# Minibinder mutations against a ParE toxin

A tryptophan at the start of a helix was the most distinctive residue of the site, with leucines and acidic residues spread over the surface nearby. The target was the ParE toxin of a type II toxin-antitoxin system, parDE, from Verrucomicrobiales, and the binder was a 91-residue miniprotein. All structures were computer models, and the effects on binding were predicted from them, not measured.

Target: MAFEVITHPEVLEELDEAMTYLQGRSLWSAERLLGEYDSHIAKITASPSGYHFVYREYRRINLKRFSYHVIYRVRDTSIYVIALAHDKRHPDYWKHHIQDEEQG

Starting binder: MLRIDKNKNLVIIAAFVKGFLLIVKIVKKGEEPEVEALAESEKGEKIKIDLDPKGNLKSVRVELPPGATISEEDLNEIVEKAIKLAKEELQ

Predicted starting complex, target first:
């Protein structure tokens, strides 16, 4: 079963911000984050229901080497990536992304 | 080479050339793309390559740790790779 990945626009900004933060210390760390993000999207696609719920129908997968996690949900054959969040960030900050998605 | 293209608005390309990690980032939010390339070796040698919206070279800045050098040939190859990757994406 092939899943379409739909990425909330704020996730691209969050990825750019995370990479920019890391590249200030080492471009190699920024590249590693980029690769881990991509591989974790692939993991979600391979096992969409394989990770635990954190709020309503939204699930979380943690990056392995970085204090970040991806928040997503599955509906039909689509995966909606709603956040790339630093683990120390306020746990509810991304919930306004839900309102954008549901209204849009 | 690692490439993430989430949509037409952001493209990130990573490549390795002459012992440097090269990252080319292209942001296509407006009428003109913004293009930036950064390169870094494991020793912390850093190169910032500013490209115009067509992928042509605007400037190069090199920051080397104490005692480090980079050959003109290696620098040229890194810069040429950044230009090539940017232009291929901007077509």
């Amino acid at each position: 079963m092939a899943f379409e990945v739909i990425t909330h626009p704020e996730v691209l900004e969050e990825l750019d911000e995370a990479m920019t933060y890391l590249q200030g210390r080492s471009l190699w760390s920024a590249e590693r984050l980029l690769g881990e993000y991509d591989s974790h999207i692939a993991k979600i696609t391979a096992s969409p229901s394989g990770y635990h719920f954190v709020y309503r129908e939204y699930r979380r997968i943690n990056l392995k080497r970085f204090s970040y996690h991806v928040i997503y949900r599955v509906r039909d054959t689509s995966i909606y990536v709603i956040a790339l969040a630093h683990d120390k960030r306020h746990p509810d900050y991304w919930k306004h992304h839900i309102q954008d998605e549901e209204q849009g | 080479m690692l490439r993430i293209d989430k949509n037409k608005n952001l493209v990130i390309i990573a490549a390795f050339v002459k012992g440097f990690l090269l990252i080319v980032k292209i942001v296509k939010k407006g009428e003109e793309p913004e293009v930036e390339a950064l390169a870094e070796s494991e020793k912390g040698e850093k190169i910032k390559i500013d490209l115009d919206p067509k992928g042509n070279l605007k400037s190069v800045r090199v920051e080397l740790p104490p005692g480090a050098t980079i050959s003109e040939e290696d620098l040229n190859e890194i810069v040429e790779k950044a230009i090539k990757l940017a232009k291929e994406e901007l077509q």

The binder laid a β-sheet against the target's helices. Binder L21, I23 and L38 surrounded target L27, while binder F16, L21, E40 and E42 touched target W28. Binder E40 and S41 also hydrogen-bonded to that stretch of the target. A script chose the mutations, and each step was compared with the incumbent, the best design so far.

## The acidic patch and the first strand

Step 1 introduced K29->R and A39->I, and the result was no real shift in predicted binding. Binder K29, in a loop, had formed a salt bridge with target E13, and arginine's broader charged group reached D16 as well. Position 39, on strand 4, only grazed target L27 with either side chain. Binder L38 gained contact with target Q23, but E40 lost its backbone hydrogen bond to target W28, so gains and losses may have cancelled. The starting design remained the incumbent.

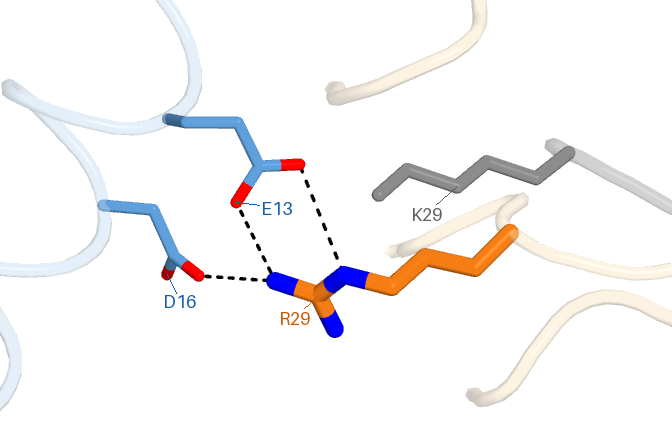
Binder K29->R near target E13 and D16, with the old side chain gray, the new one orange and target residues blue. Here and below, any dashes link polar atoms that lie close in one sampled model; the text goes by what most predictions agree on, which may be fewer bonds.

Step 2 assessed L2->F, K6->M and L21->I; the binder was predicted to perform like the incumbent. Phenylalanine at loop position 2 kept target L34 and added E31. On strand 1, K6 had touched only target T7, whereas the flexible, nonpolar methionine also reached V11, L12 and L15. Binder N7 gained a hydrogen bond to the backbone of target T7. On strand 3, however, I21 kept target W28 and E31 but lost L27. The extra packing brought no net benefit, and nothing was carried forward.

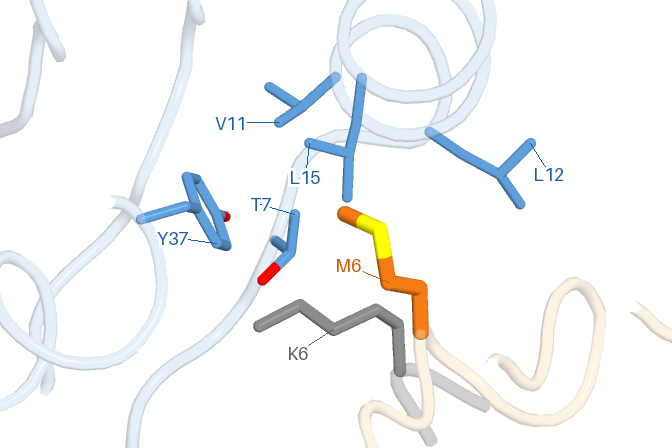
Binder K6->M with target T7, V11, L12, L15 and Y37.

Step 3 was the K6->Y, E42->L variant, and the computed verdict was an impaired binder. Tyrosine traded target T7 for L12, L15 and Y37, and binder N7 again bonded to the T7 backbone. Leucine at loop position 42 lay against target W28, as glutamate had. These contacts did not explain the decline, and both mutations were dropped.

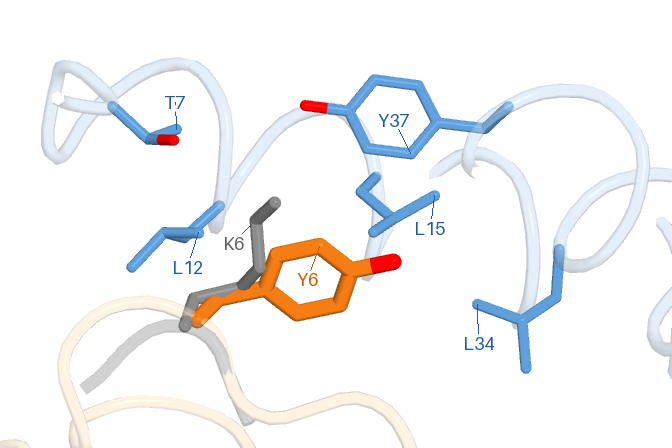
Binder K6->Y with target T7, L12, L15, L34 and Y37.

## Strands 3 and 4 at target L27 and W28

Step 4 combined L38->E and E40->D, which were predicted to be strongly destabilizing for binding. The variant had no reliable binding pose, so its new contacts were unknown. Binder L38 had offered target L27 a nonpolar partner, a role that suits a carboxylate poorly. Binder E40 had packed against target L27 and W28, with hydrogen bonds to the L27 backbone and, through its own backbone, to W28. Aspartate, one methylene shorter, may have lacked the reach. The pair was discarded.

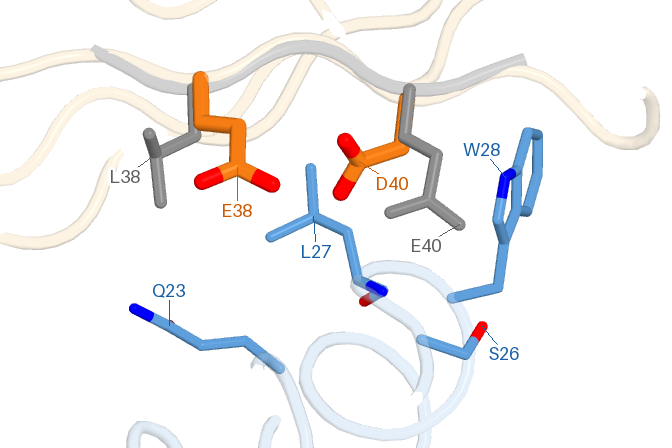
Binder E40->D and L38->E, laid onto the incumbent's pose, with target Q23, S26, L27 and W28.

In step 5, the consequence of A39->V and S59->D was preserved binding in the prediction. Valine merely brushed target L27, like alanine, and position 59 on strand 6 made no lasting target contact before or after. Neighbouring side chains in a strand point to opposite faces, which could explain why position 39 contributed little despite sitting between L38 and E40. The incumbent stayed.

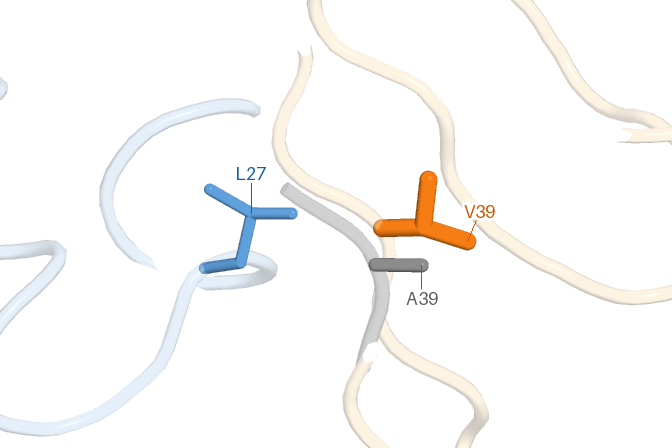
Binder A39->V beside target L27.

Step 6 introduced I23->S, A39->V and E42->V, and what came out was a large decline in predicted binding. No pose could be trusted. Binder I23, on strand 3, had covered target L27 and E31, and a small polar serine would remove much of that nonpolar surface. Valine at 42 altered a contact with target W28. Since A39->V had been tolerated in step 5, positions 23 and 42 were the likelier causes. None of the mutations was kept.

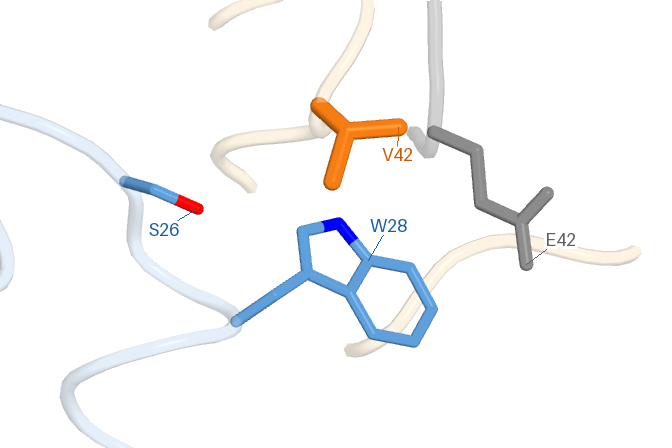
Binder E42->V, placed on the incumbent's pose, with target S26 and W28.

Step 7 assessed I4->F and I23->Y; the binder was predicted to fall far short of the incumbent. Binder I4, on strand 1, had rested on target L34, and I23 on L27 and E31. Aromatic rings may have been too bulky where compact isoleucines had fitted, although without a dependable pose this remained an inference. The variant was set aside.

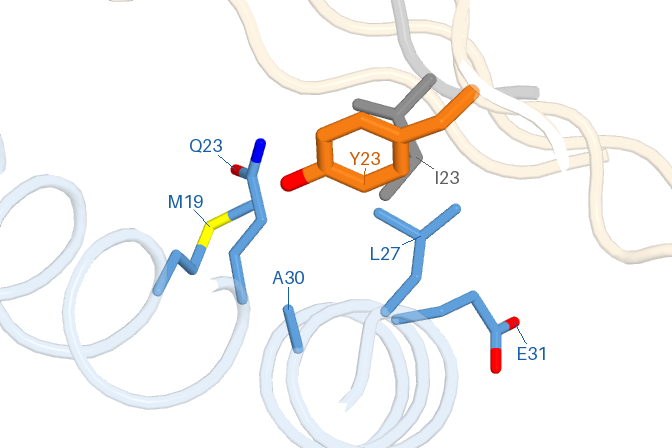
Binder I23->Y with target M19, Q23, L27, A30 and E31.

For step 8, the I23->L, E40->R variant, the computed verdict was a badly impaired binder. Again the placement was uncertain. Leucine preserved the nonpolar character next to target L27 but moved the branch point. Arginine was the more drastic change, being longer than glutamate and unable to accept a hydrogen bond from a backbone amide through its side chain. Their effects could not be separated, and neither was retained.

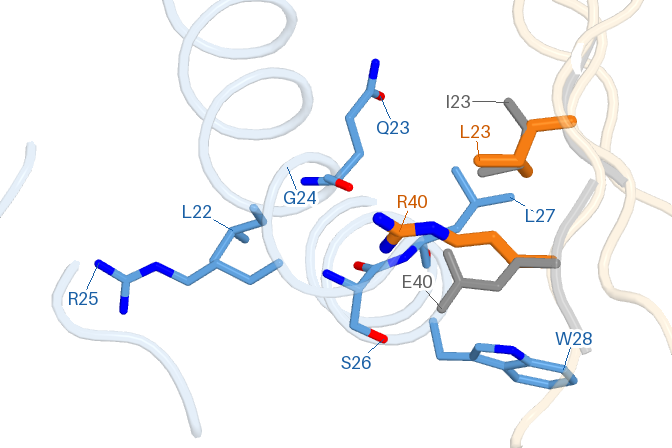
Binder E40->R and I23->L, overlaid on the incumbent's pose, with target L22, Q23, G24, R25, S26, L27 and W28.

Step 9 combined L2->Y, E40->L and E42->Y, a set predicted to be severely destabilizing for binding. The model found no convincing pose. Tyrosines replaced side chains that had touched target L34 and W28, respectively. Leucine at 40 could in principle still pack, but had no polar group to offer the target backbone. Making the surface facing W28 more hydrophobic evidently did not suffice, and the incumbent stood.

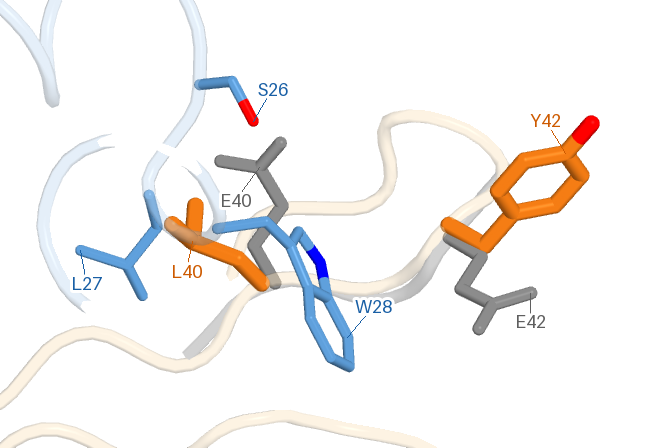
Binder E40->L and E42->Y, set on the incumbent's pose, with target S26, L27 and W28.

In step 10, the consequence of L2->V and F16->V was essentially unchanged predicted binding. The smaller valines no longer made steady target contact, so position 2 gave up target L34 and position 16, on strand 2, gave up W28. Those contacts therefore looked dispensable, even though one involved the tryptophan. The mutations were not adopted.

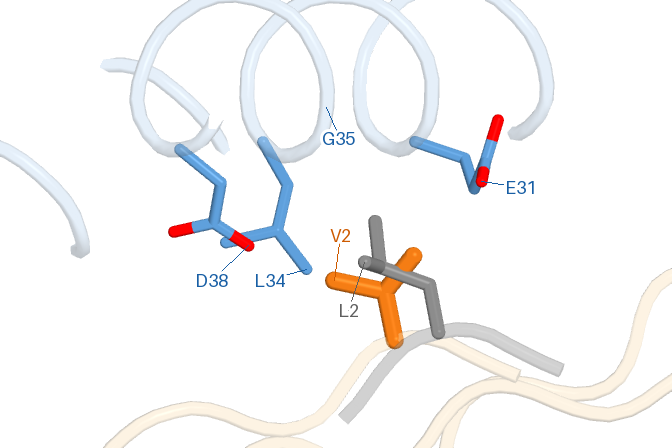
Binder L2->V with target E31, L34, G35 and D38.

Step 11 introduced L38->K and E40->D, and predicted binding fell steeply. As in step 4, no credible pose emerged. Reversing the charge at 38 did not help, which suggested that the sign of the charge was not the issue. Both variants removed a leucine from beside target L27 and shortened residue 40, and either could have been responsible. This pair was dropped too.

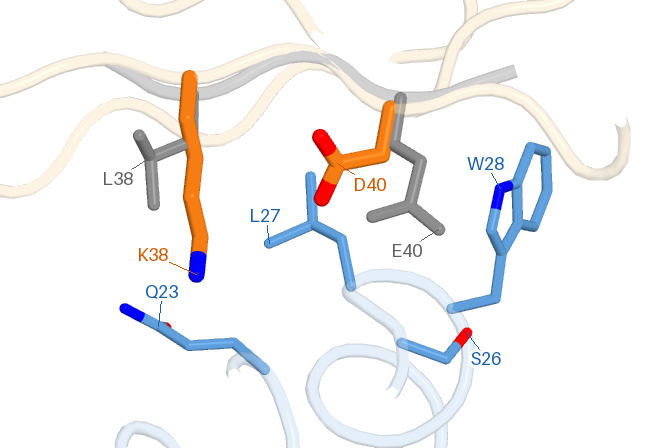
Binder E40->D and L38->K, superposed on the incumbent's pose, with target Q23, S26, L27 and W28.

## Across the sheet, from target W28 to D38

Step 12 assessed L21->V and K84->E; the binder was predicted to outperform the incumbent. Valine kept leucine's contacts with target L27, W28 and E31, and binder F16 gained E31. Valine favors β-strands, and its smaller size may have let the surfaces settle closer; the similarly branched but larger isoleucine had lost L27 in step 2. Position 84, on the binder's helix, stayed clear of the target, though an indirect contribution could not be excluded. Both mutations entered the new incumbent.

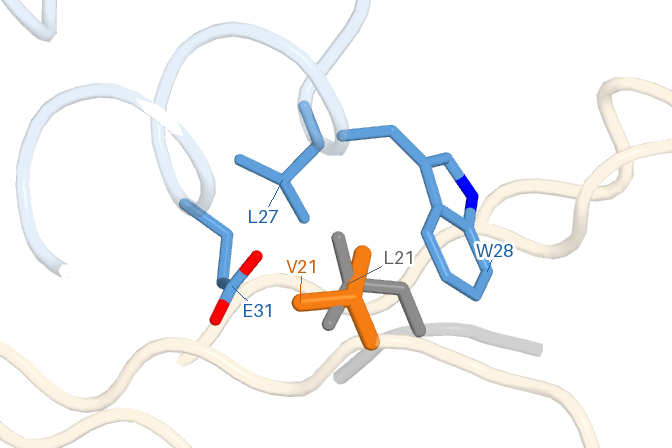
Binder L21->V with target L27, W28 and E31.

Step 13 was the R3->Y, E36->V variant, and the computed verdict was an improved binder. On strand 1, R3 had only packed against target D38. The tyrosine ring also covered L34 and G35, where glycine's lack of a side chain leaves room on the helix surface. Binder I12 gained target L12, and I23 gained M19. Position 36 made no persistent target contact, but valine may have steadied strand 4. The two mutations were carried forward together.

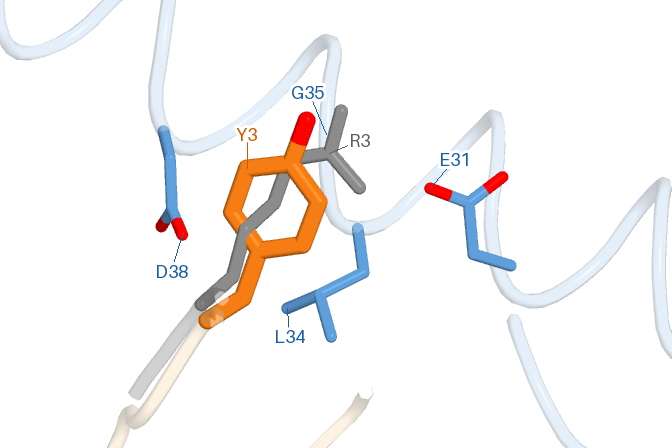
Binder R3->Y with target E31, L34, G35 and D38.

Step 14 combined E40->Q and E42->D, which were predicted to be markedly destabilizing for binding. Glutamine kept the hydrogen bonds and the packing on target L27 and W28, but lost S26. The shorter D42 scarcely reached target W28. Further off, binder Y3 lost target D38 and I23 lost M19. These changes seemed modest for so large a drop. The charge at 40 or the length at 42 may have mattered, and the incumbent was retained.

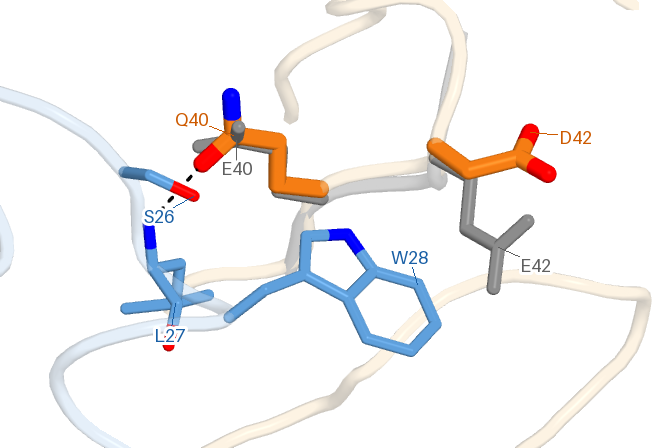
Binder E40->Q and E42->D with target S26, L27 and W28.

In step 15, the consequence of G19->Q and A39->L was weakened predicted binding. Before and after, loop position 19 only skimmed target W28, and position 39 only skimmed L27. Binder D5 gained packing on target L12 and no longer sat close to the like-charged D38, while N7 lost a hydrogen bond to the backbone of target P9. The contacts gave no clear cause, although glycine can allow loop geometries that other residues resist. Neither mutation was kept.

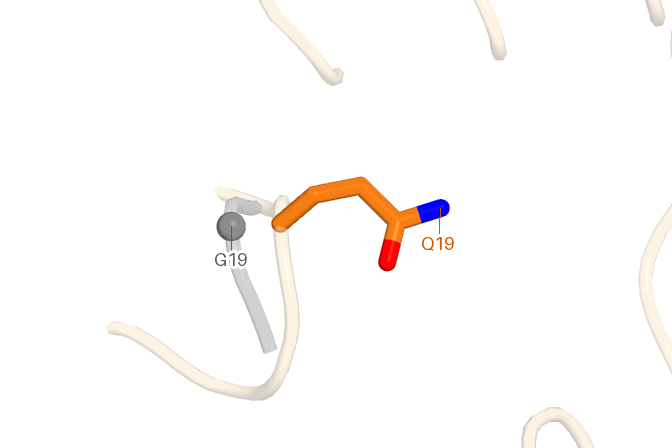
Binder G19->Q, with no target residue close enough to be drawn.

Step 16 introduced Y3->R, D5->H and A68->L, and the result was an improvement in predicted binding. Arginine kept the tyrosine's packing on target L34, G35 and D38 and added salt bridges to E31 and D38. On the same strand, D5 had held a negative charge near target D38; histidine instead hydrogen-bonded to it and packed against L34 and Y37. Loop position 68 remained out of steady contact. Arginine had lacked these salt bridges before step 13, so removing the neighbouring aspartate may have helped it engage, though no mutation was tested alone. All three were kept.

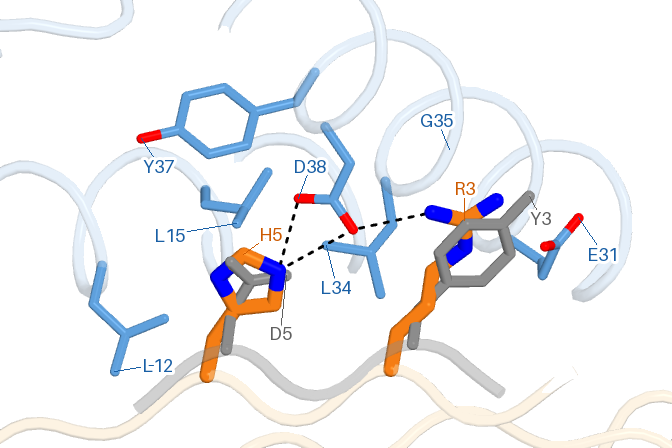
Binder Y3->R and D5->H with target L12, L15, E31, L34, G35, Y37 and D38.

## The whole interface

The step 16 design was the best overall, with a confidently modelled interface and far better predicted binding than the start. It carried D5->H, L21->V, E36->V, A68->L and K84->E, with position 3 back at arginine.

Final binder: MLRIHKNKNLVIIAAFVKGFVLIVKIVKKGEEPEVVALAESEKGEKIKIDLDPKGNLKSVRVELPPGLTISEEDLNEIVEKAIELAKEELQ

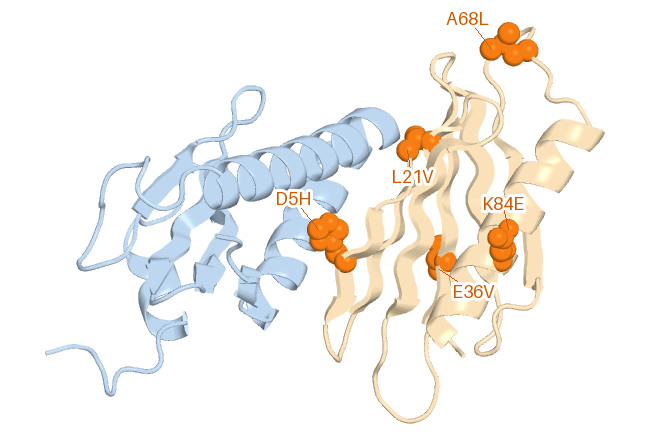
The final complex, with the target pale blue, the binder pale orange and side chains that differ from the start as orange spheres.

Around target L27 and W28, the predictions favored aliphatic side chains at binder V21, I23 and L38, together with E40 and S41 for hydrogen bonding and E42 against the tryptophan. Every variant that altered position 23, 38, 40 or 42 fared worse, though always with other mutations present. The results argued against charge at 38, a change of size or shape at 23, and even conservative replacement of the two glutamates.

Along the target's acidic helices, the predictions favored basic or hydrogen-bonding partners, with R3 facing target E31 and D38, H5 facing D38, and K25 facing D16. An acidic side chain near target D38 looked best avoided. Binder L10 and I12 supplied nonpolar cover for target L12, with I12 also reaching M19, and N7 bonded to the backbone of target P9. Extra peripheral contacts from binder positions 2, 6 and 29 brought no predicted gain in the combinations tried.